# Substitutions in a minibinder against a GIY-YIG nuclease family protein

The target is a GIY-YIG nuclease family protein from Gammaproteobacteria, possibly a single domain of it. The binding site combines its N-terminal segment with a helical stretch much later in the chain.

Target sequence: MIVDDQFQSRVQKSIKLLMERDPVIIQYDDINDLSLNSNINDERIKNEVVKGANIYALWVRGKSCSEWTPMYVGQRTESKIIERIKQHLFKKPKQTQSKLSKVENVVSKGSSIGITTIHVSPDPLRLSIEDQIIYQNTPTGKVLPWNNKSRNKPLVRT

The starting design is a helical minibinder of 63 residues: MENMTPQELFNRAYRLAEKLAEKDPSGKRVEKSITLLKKAVRAGGSDEEKRRKFIEVIRFLEQ

Here is the predicted structure of the unmutated complex.
């Protein structure tokens, strides 16, 4: 549901800031055990989120491709976002849902992984902005396919 | 609020949430309100069901 032109303008600005720049490349020295790769990426991830990021995107670039494809958008508070990104990219607790299995699959095929982030202020508005970034970019399934994992099943909303 | 459309009620609820988020550093009431608004929109339902849920969020934010 669209609030008004001001909200729409904010969503479009957020899409541009998140989607229209070069992703930070995640380095994988060991593609057989992604958990071994976290520490070598610590500084580049910290530098990407240093301004208090609370929305992030995960990107894939195929081994023979020059173009990045955005696969997933998510959100966390400023204090939690680095931990959440690492759960997608390297290692997660057993009971935590993440995109780690999808990341493992594309990395095993030689694809590159990238991240971008933005900050939405005030922080609670990250929830509505992230929702609209996903909603406006997923209808075709060509962008953000990891946000549409269950696209062929009805969503249970209750 | 009895004469407002679901869209008008949603806009009012969201603008209240936006203003409160600027004044409330914790933002817990605002986060709950935005979550409830998202659930109401995605649940579908009749215009009357949506209006009722959006009115509840407005009242919650005005407490």
């Amino acid at each position: 549901m669209i609030v008004d032109d001001q909200f729409q303008s904010r969503v479009q600005k957020s899409i541009k800031l998140l989607m229209e720049r070069d992703p930070v490349i995640i380095q994988y020295d060991d593609i057989n055990d992604l958990s071994l790769n976290s520490n070598i990426n610590d500084e580049r991830i910290k530098n990407e989120v240093v301004k208090g990021a609370n929305i992030y995107a995960l990107w894939v670039r195929g081994k023979s491709c020059s173009e990045w494809t955005p696969m997933y958008v998510g959100q966390r508070t400023e204090s939690k976002i680095i931990e959440r990104i690492k759960q997608h990219l390297f290692k997660k607790p057993k009971q935590t849902q993440s995109k780690l299995s999808k990341v493992e699959n594309v990395v095993s095929k030689g694809s590159s992984i990238g991240i971008t982030t933005i900050h939405v202020s005030p922080d609670p508005l990250r929830l509505s902005i992230e929702d609209q970034i996903i909603y406006q970019n997923t209808p075709t399934g060509k962008v953000l396919p990891w946000n549409n994992k269950s696209r062929n099943k009805p969503l249970v909303r209750t | 609020m009895e004469n407002m459309t679901p869209q008008e009620l949603f806009n009012r609820a969201y603008r209240l949430a936006e203003k409160l988020a600027e004044k409330d550093p914790s933002g817990k009431r605002v986060e709950k309100s935005i979550t409830l608004l998202k659930k109401a929109v995605r649940a579908g339902g009749s215009d009357e069901e949506k209006r009722r849920k959006f009115i509840e969020v407005i009242r919650f934010l005005e407490q």

Every structure and outcome here is a computed prediction, with no experiment behind it. Each design is made from the running best, initially the starting design, and compared with it. All substitutions are in the binder.

## Design 1: Y14R/A21Q

After Y14R/A21Q, the binder is predicted to hold the target far more loosely than the running best does. Y14, on helix 1, lies against target V3, F7 and S128 and hydrogen-bonds to S128, while A21 meets target P122 and P124. The variant has no reliable binding position. Trading an aromatic ring for a charge and crowding the prolines are both plausible causes.

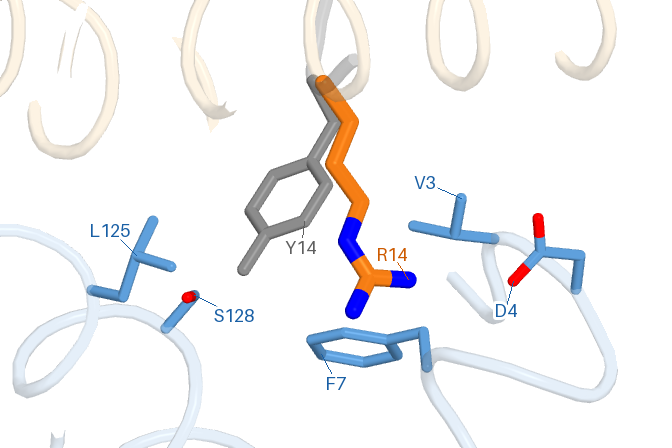
Y14R laid onto the earlier design's pose near target V3, F7 and S128, with the old side chain gray, the new one orange and target residues blue. These views use one predicted model apiece and draw its polar contacts as dashes; a bond that most other predictions lack is treated as absent in the text.

## Design 2: Y14K/E31S/V41L/F54M

Under Y14K/E31S/V41L/F54M, predicted affinity drops sharply, and the model cannot place the binder with confidence. The Y14 ring is gone again, as is the salt bridge from E31, on helix 2, to target R126. V41 and F54 have no steady target contact beforehand, so positions 14 and 31 are the likelier culprits.

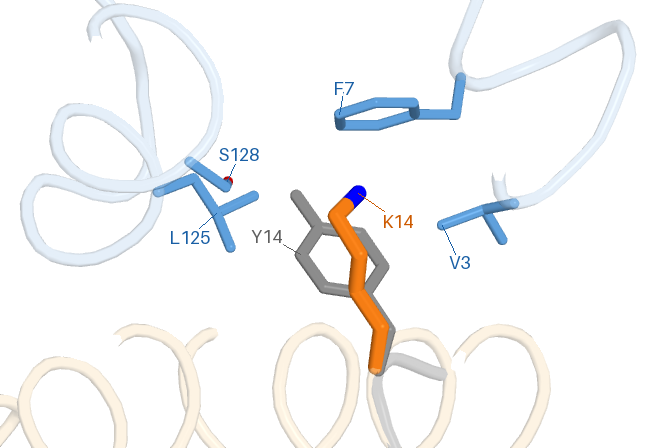
Y14K laid onto the earlier design's pose, beside target V3, F7, L125 and S128.

## Design 3: F10M

Following F10M, the target is expected to be bound far worse than by the running best. F10, on helix 1, rests against target M1 and V3, and this substitution alone leaves the docking uncertain. Methionine is also hydrophobic, so the site probably needs the broad, rigid shape of the ring too.

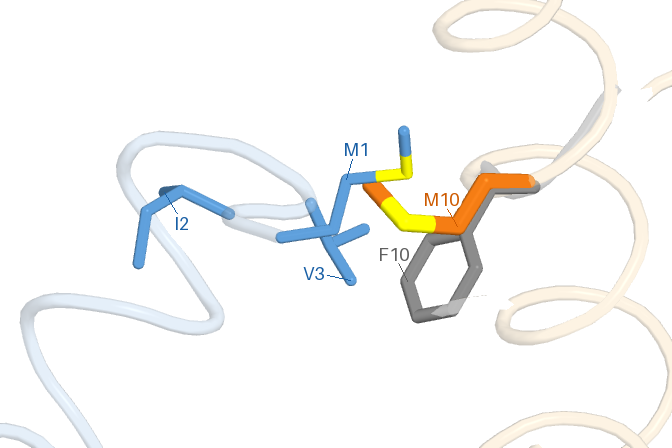
F10M laid onto the earlier design's pose, beside target M1, I2 and V3.

## Design 4: P6Q/Y14L/E31M/K39N

P6Q/Y14L/E31M/K39N strongly destabilizes the modelled complex, leaving no dependable arrangement. P6 and K39 have no steady contacts to lose. Leucine, however, cannot make Y14's hydrogen bond to target S128, and methionine cannot pair with target R126. Either loss could matter.

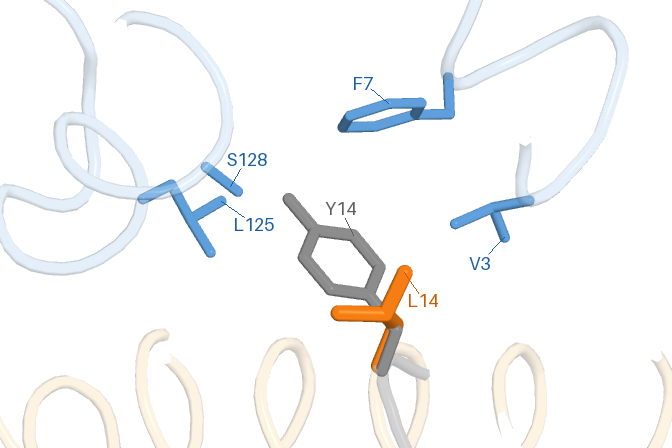
Y14L laid onto the earlier design's pose, near target V3, F7, L125 and S128.

## Design 5: A21L/E31K

A21L/E31K renders the binder much less potent at binding in the prediction, with no settled orientation. E31 sits near target D123 as well as R126, so lysine might seem a way to relieve repulsion from the aspartate. But it also turns the R126 salt bridge into a meeting of positive charges, and L21 may crowd the target prolines.

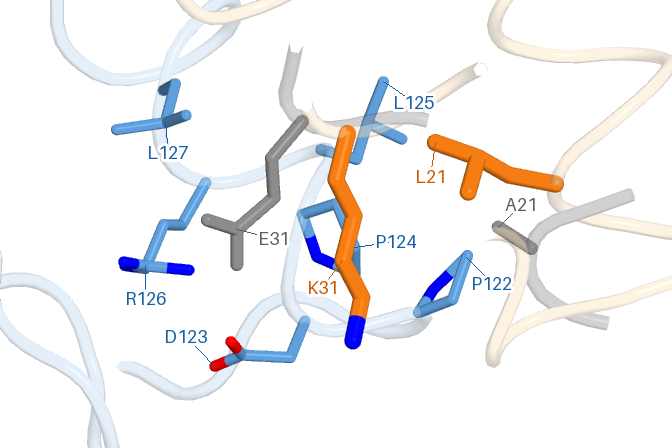
E31K and A21L near the target stretch from P122 to L127.

## Design 6: S33A

After S33A, the modelled binder holds on about as tightly as the running best, which stays unchanged. Neither residue at this helix 2 position touches the target steadily. Elsewhere, F10 swaps target V3 for L155, and Q7 loses its hydrogen bond to the backbone of target I2, apparently at little net cost.

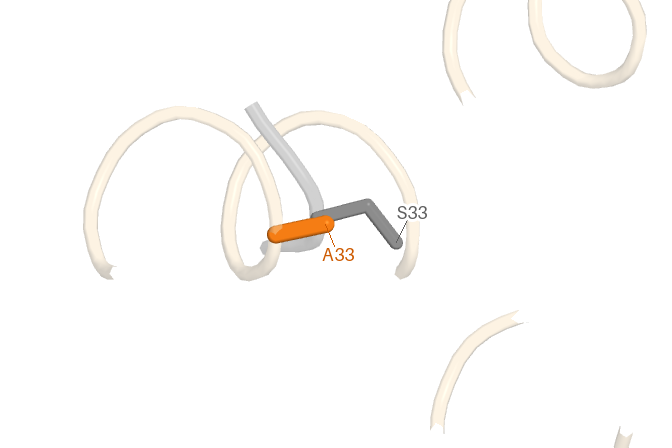
S33A, with no target residue close enough to be drawn.

## Design 7: R15I/E18M/V30E/K38N

Under R15I/E18M/V30E/K38N, computed affinity falls a long way, and no trustworthy complex emerges. All the replaced residues touch the target: R15 forms a salt bridge with D4, E18 meets L125, V30 meets P124 and K38 meets D131. A new charge against P124 looks unfavorable, but the blame cannot be assigned.

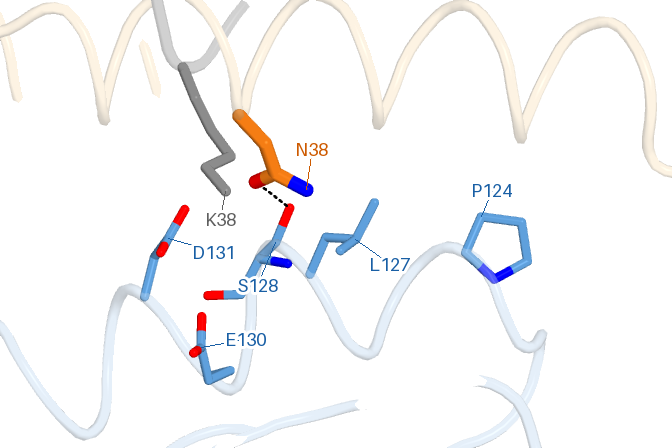
K38N near target L127, S128, E130 and D131.

## Design 8: E18L/K39G

Following E18L/K39G, the model has the target bound much worse than by the running best, and cannot settle on a placement. E18 lies against target L125, so leucine looks like a natural match. However, it removes a negative charge near target R10. K39 makes no steady contact, but glycine could weaken helix 2.

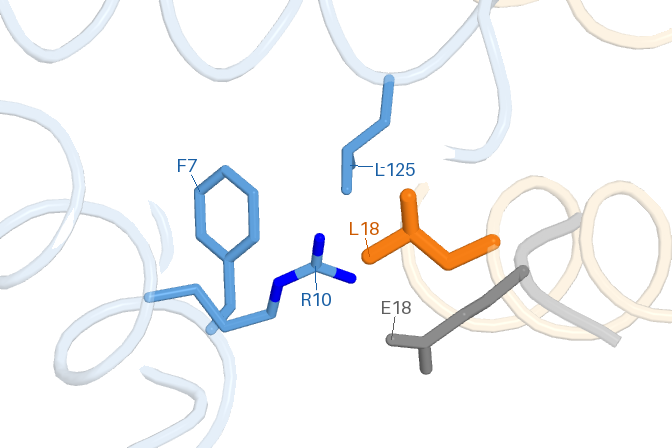
E18L beside target F7, R10 and L125.

## Design 9: A21V/E22I/I34F/V41E

A21V/E22I/I34F/V41E is predicted to destabilize the complex, though the binder still docks. V21 adds target L125 to its proline contacts, and F34 keeps I34's contacts with target L125, L127 and S128. I22 loses target P122. E41 hydrogen-bonds to the backbone of target M1 but sits near the like charge of D131. Binder E18 gains target F7, while Y14 loses its hydrogen bond to S128. The repulsion and lost contacts may outweigh the gains.

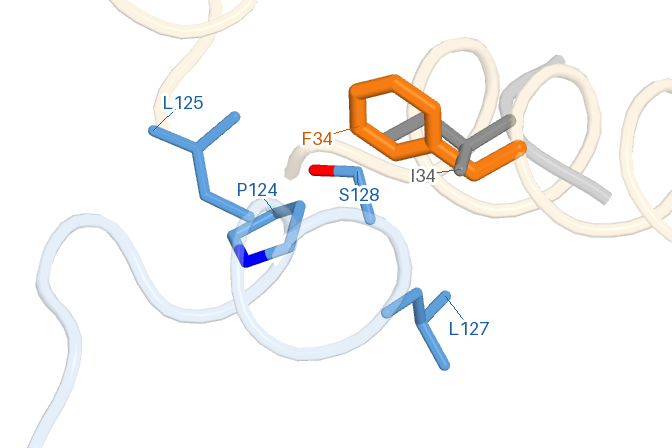
I34F among target P124, L125, L127 and S128.

## Design 10: N11M/V30L/K38R/K39Q

N11M/V30L/K38R/K39Q renders the binder far less potent in the model, and its position becomes uncertain. Methionine cannot reproduce N11's side-chain hydrogen bond to the backbone of target V3, and leucine adds bulk against target P124. Arginine ought to suit target D131, but its own effect is hidden by the other changes.

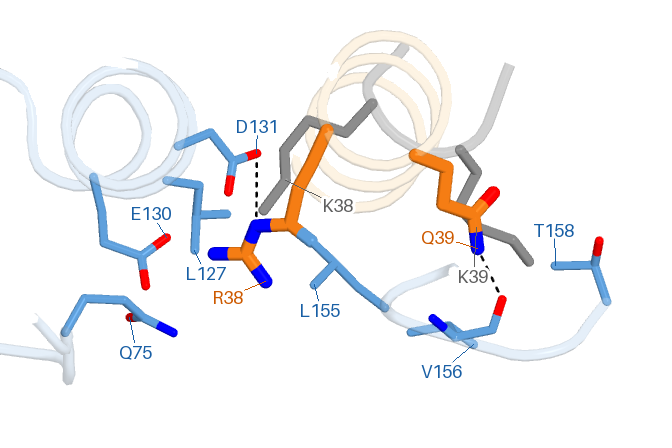
K38R and K39Q near target L127, E130, D131 and L155.

## Design 11: E22Q/K38Y

After E22Q/K38Y, the binder is predicted to hold the target more tightly, and this design becomes the running best. Q22 keeps the contact with target P122. Where K38 touches only target D131, Y38 also reaches S128 and hydrogen-bonds to the backbone of M1, spanning both parts of the site. Binder Q7 gains target M1 too. The wider reach of tyrosine is a reasonable explanation, though removing the charge at 22 may contribute.

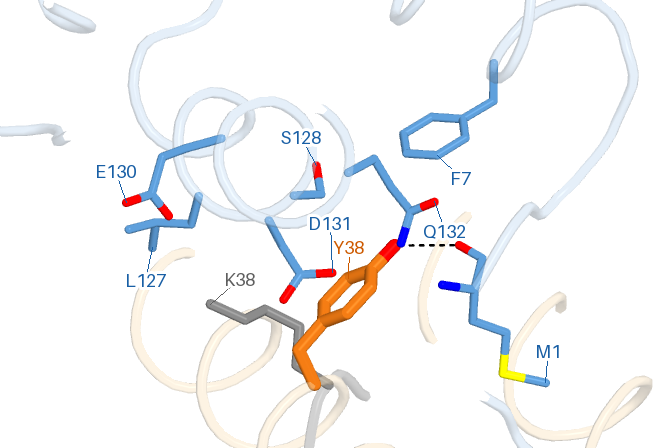
K38Y near target M1, F7, S128 and D131.

## Design 12: F10Y/A21W/Q22F/I34W

Under F10Y/A21W/Q22F/I34W, expected affinity moves steeply downward, with no credible docking. F10 touches target M1, while A21, Q22 and I34 together cover target P122, P124, L125, L127 and S128. So much added aromatic bulk probably keeps the helices from seating against that surface.

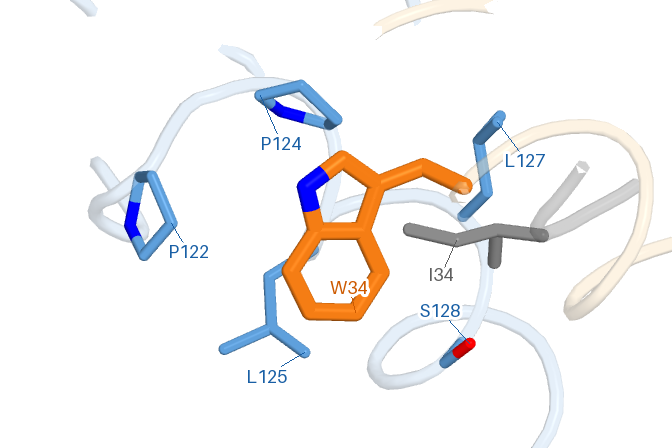
I34W beside target P122, P124, L125, L127 and S128.

## Design 13: E18L/E31D

Following E18L/E31D, the target is predicted to be bound far worse than by the running best, and the binding geometry is unresolved. E18 only grazes target L125 at this stage. Aspartate keeps E31's charge but is shorter, so it may reach target R126, P124 and L127 less well. Since E18L also appears in design 8, it could equally be responsible.

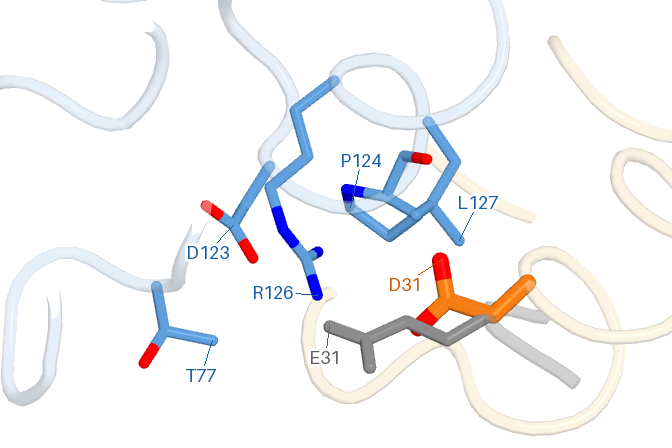
E31D near target D123, P124, R126 and L127.

## Design 14: L36Y

L36Y stabilizes the computed complex and is carried forward in the new running best. Neither leucine nor tyrosine at this helix 2 position contacts the target steadily, and binder R15 even loses its salt bridge with target D4. The contacts do not explain the gain, which may come from within the binder's own fold.

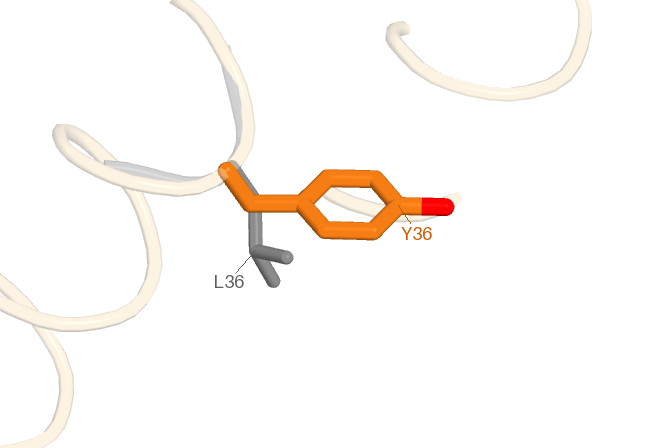
L36Y, with no target residue near enough to be shown.

## Design 15: N3G/Q7K/N11S/Y38M

N3G/Q7K/N11S/Y38M renders the binder more potent in the prediction, making this the running best. The binder shifts on the target. K7 leaves target M1 and I2 for D4, whose charge it complements, and S11 leaves V3 to hydrogen-bond to D4. M38 gives up tyrosine's hydrogen bond to M1 but adds target F7 and Q132 to S128 and D131. Loop position 3 stays out of contact.

Nearby, binder P6 gains target I2, F10 trades M1 for V3 and D4, and Y14 and R15 let go of V3. The improvement may reflect this whole rearrangement, and no single substitution can be credited.

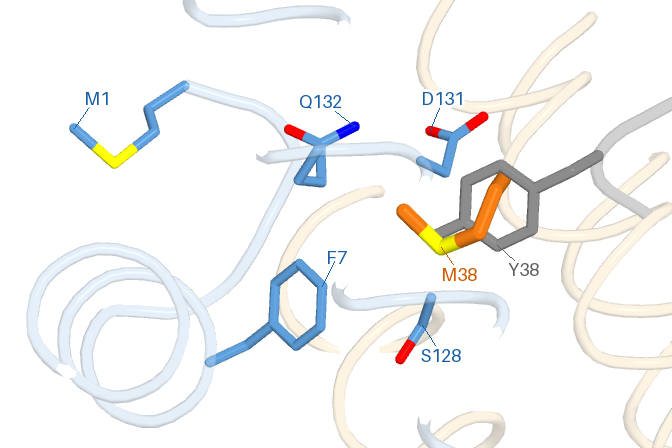
Y38M among target M1, F7, S128, D131 and Q132.

## Design 16: P25K

After P25K, the binder is expected to hold on about as tightly as the running best, so the substitution is not kept. P25 sits in a loop and only brushes target D123 and P124, and K25 makes no steady contact. This edge of the interface seems to contribute little.

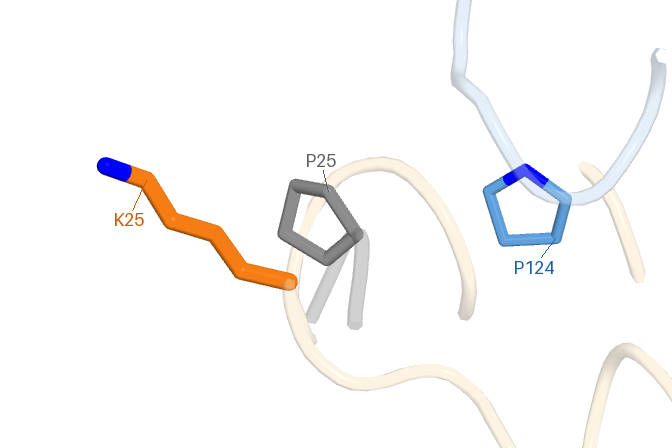
P25K near target P124.

## What this target wants from a binder

The best design overall is design 15, which carries N3G/Q7K/N11S/E22Q/L36Y/K38M relative to the start. It is predicted to bind far better than the starting design, with a confidently modelled interface.

Final sequence: MEGMTPKELFSRAYRLAEKLAQKDPSGKRVEKSITYLMKAVRAGGSDEEKRRKFIEVIRFLEQ

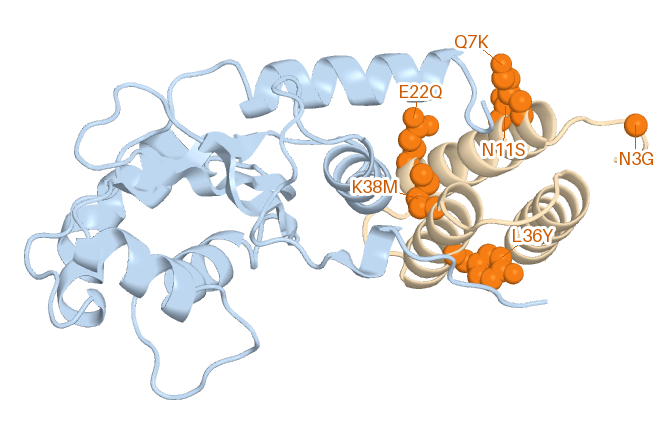
The final complex, with the target pale blue, the binder pale orange and side chains that differ from the start as orange spheres.

On helix 1, the predictions favor aromatic rings: F10 against target V3, D4 and F7, and Y14 against F7 and L125 with a hydrogen bond to S128. F10 has the cleanest evidence, since Y14 is only replaced alongside other residues. K7 and S11 give target D4 polar partners, and E18 forms a salt bridge with target R10 in the final model. Target I2 is covered by binder P6, V41, K50 and F54.

Around target P122 to S128, the favored side chains are compact and nonpolar: A21, V30 and I34. Binder E31 pairs with target R126, and R42 with D131. At position 38, the improved designs have a large uncharged residue, tyrosine or methionine, that reaches both parts of the site. Y36 helps without steady target contact.

The predictions argue against losing the rings at 10 and 14, adding bulk near the target prolines, replacing E18 or E31, and putting an acid at 41 near target D131. Apart from F10M, these cautions rest on combined substitutions, so each is tentative.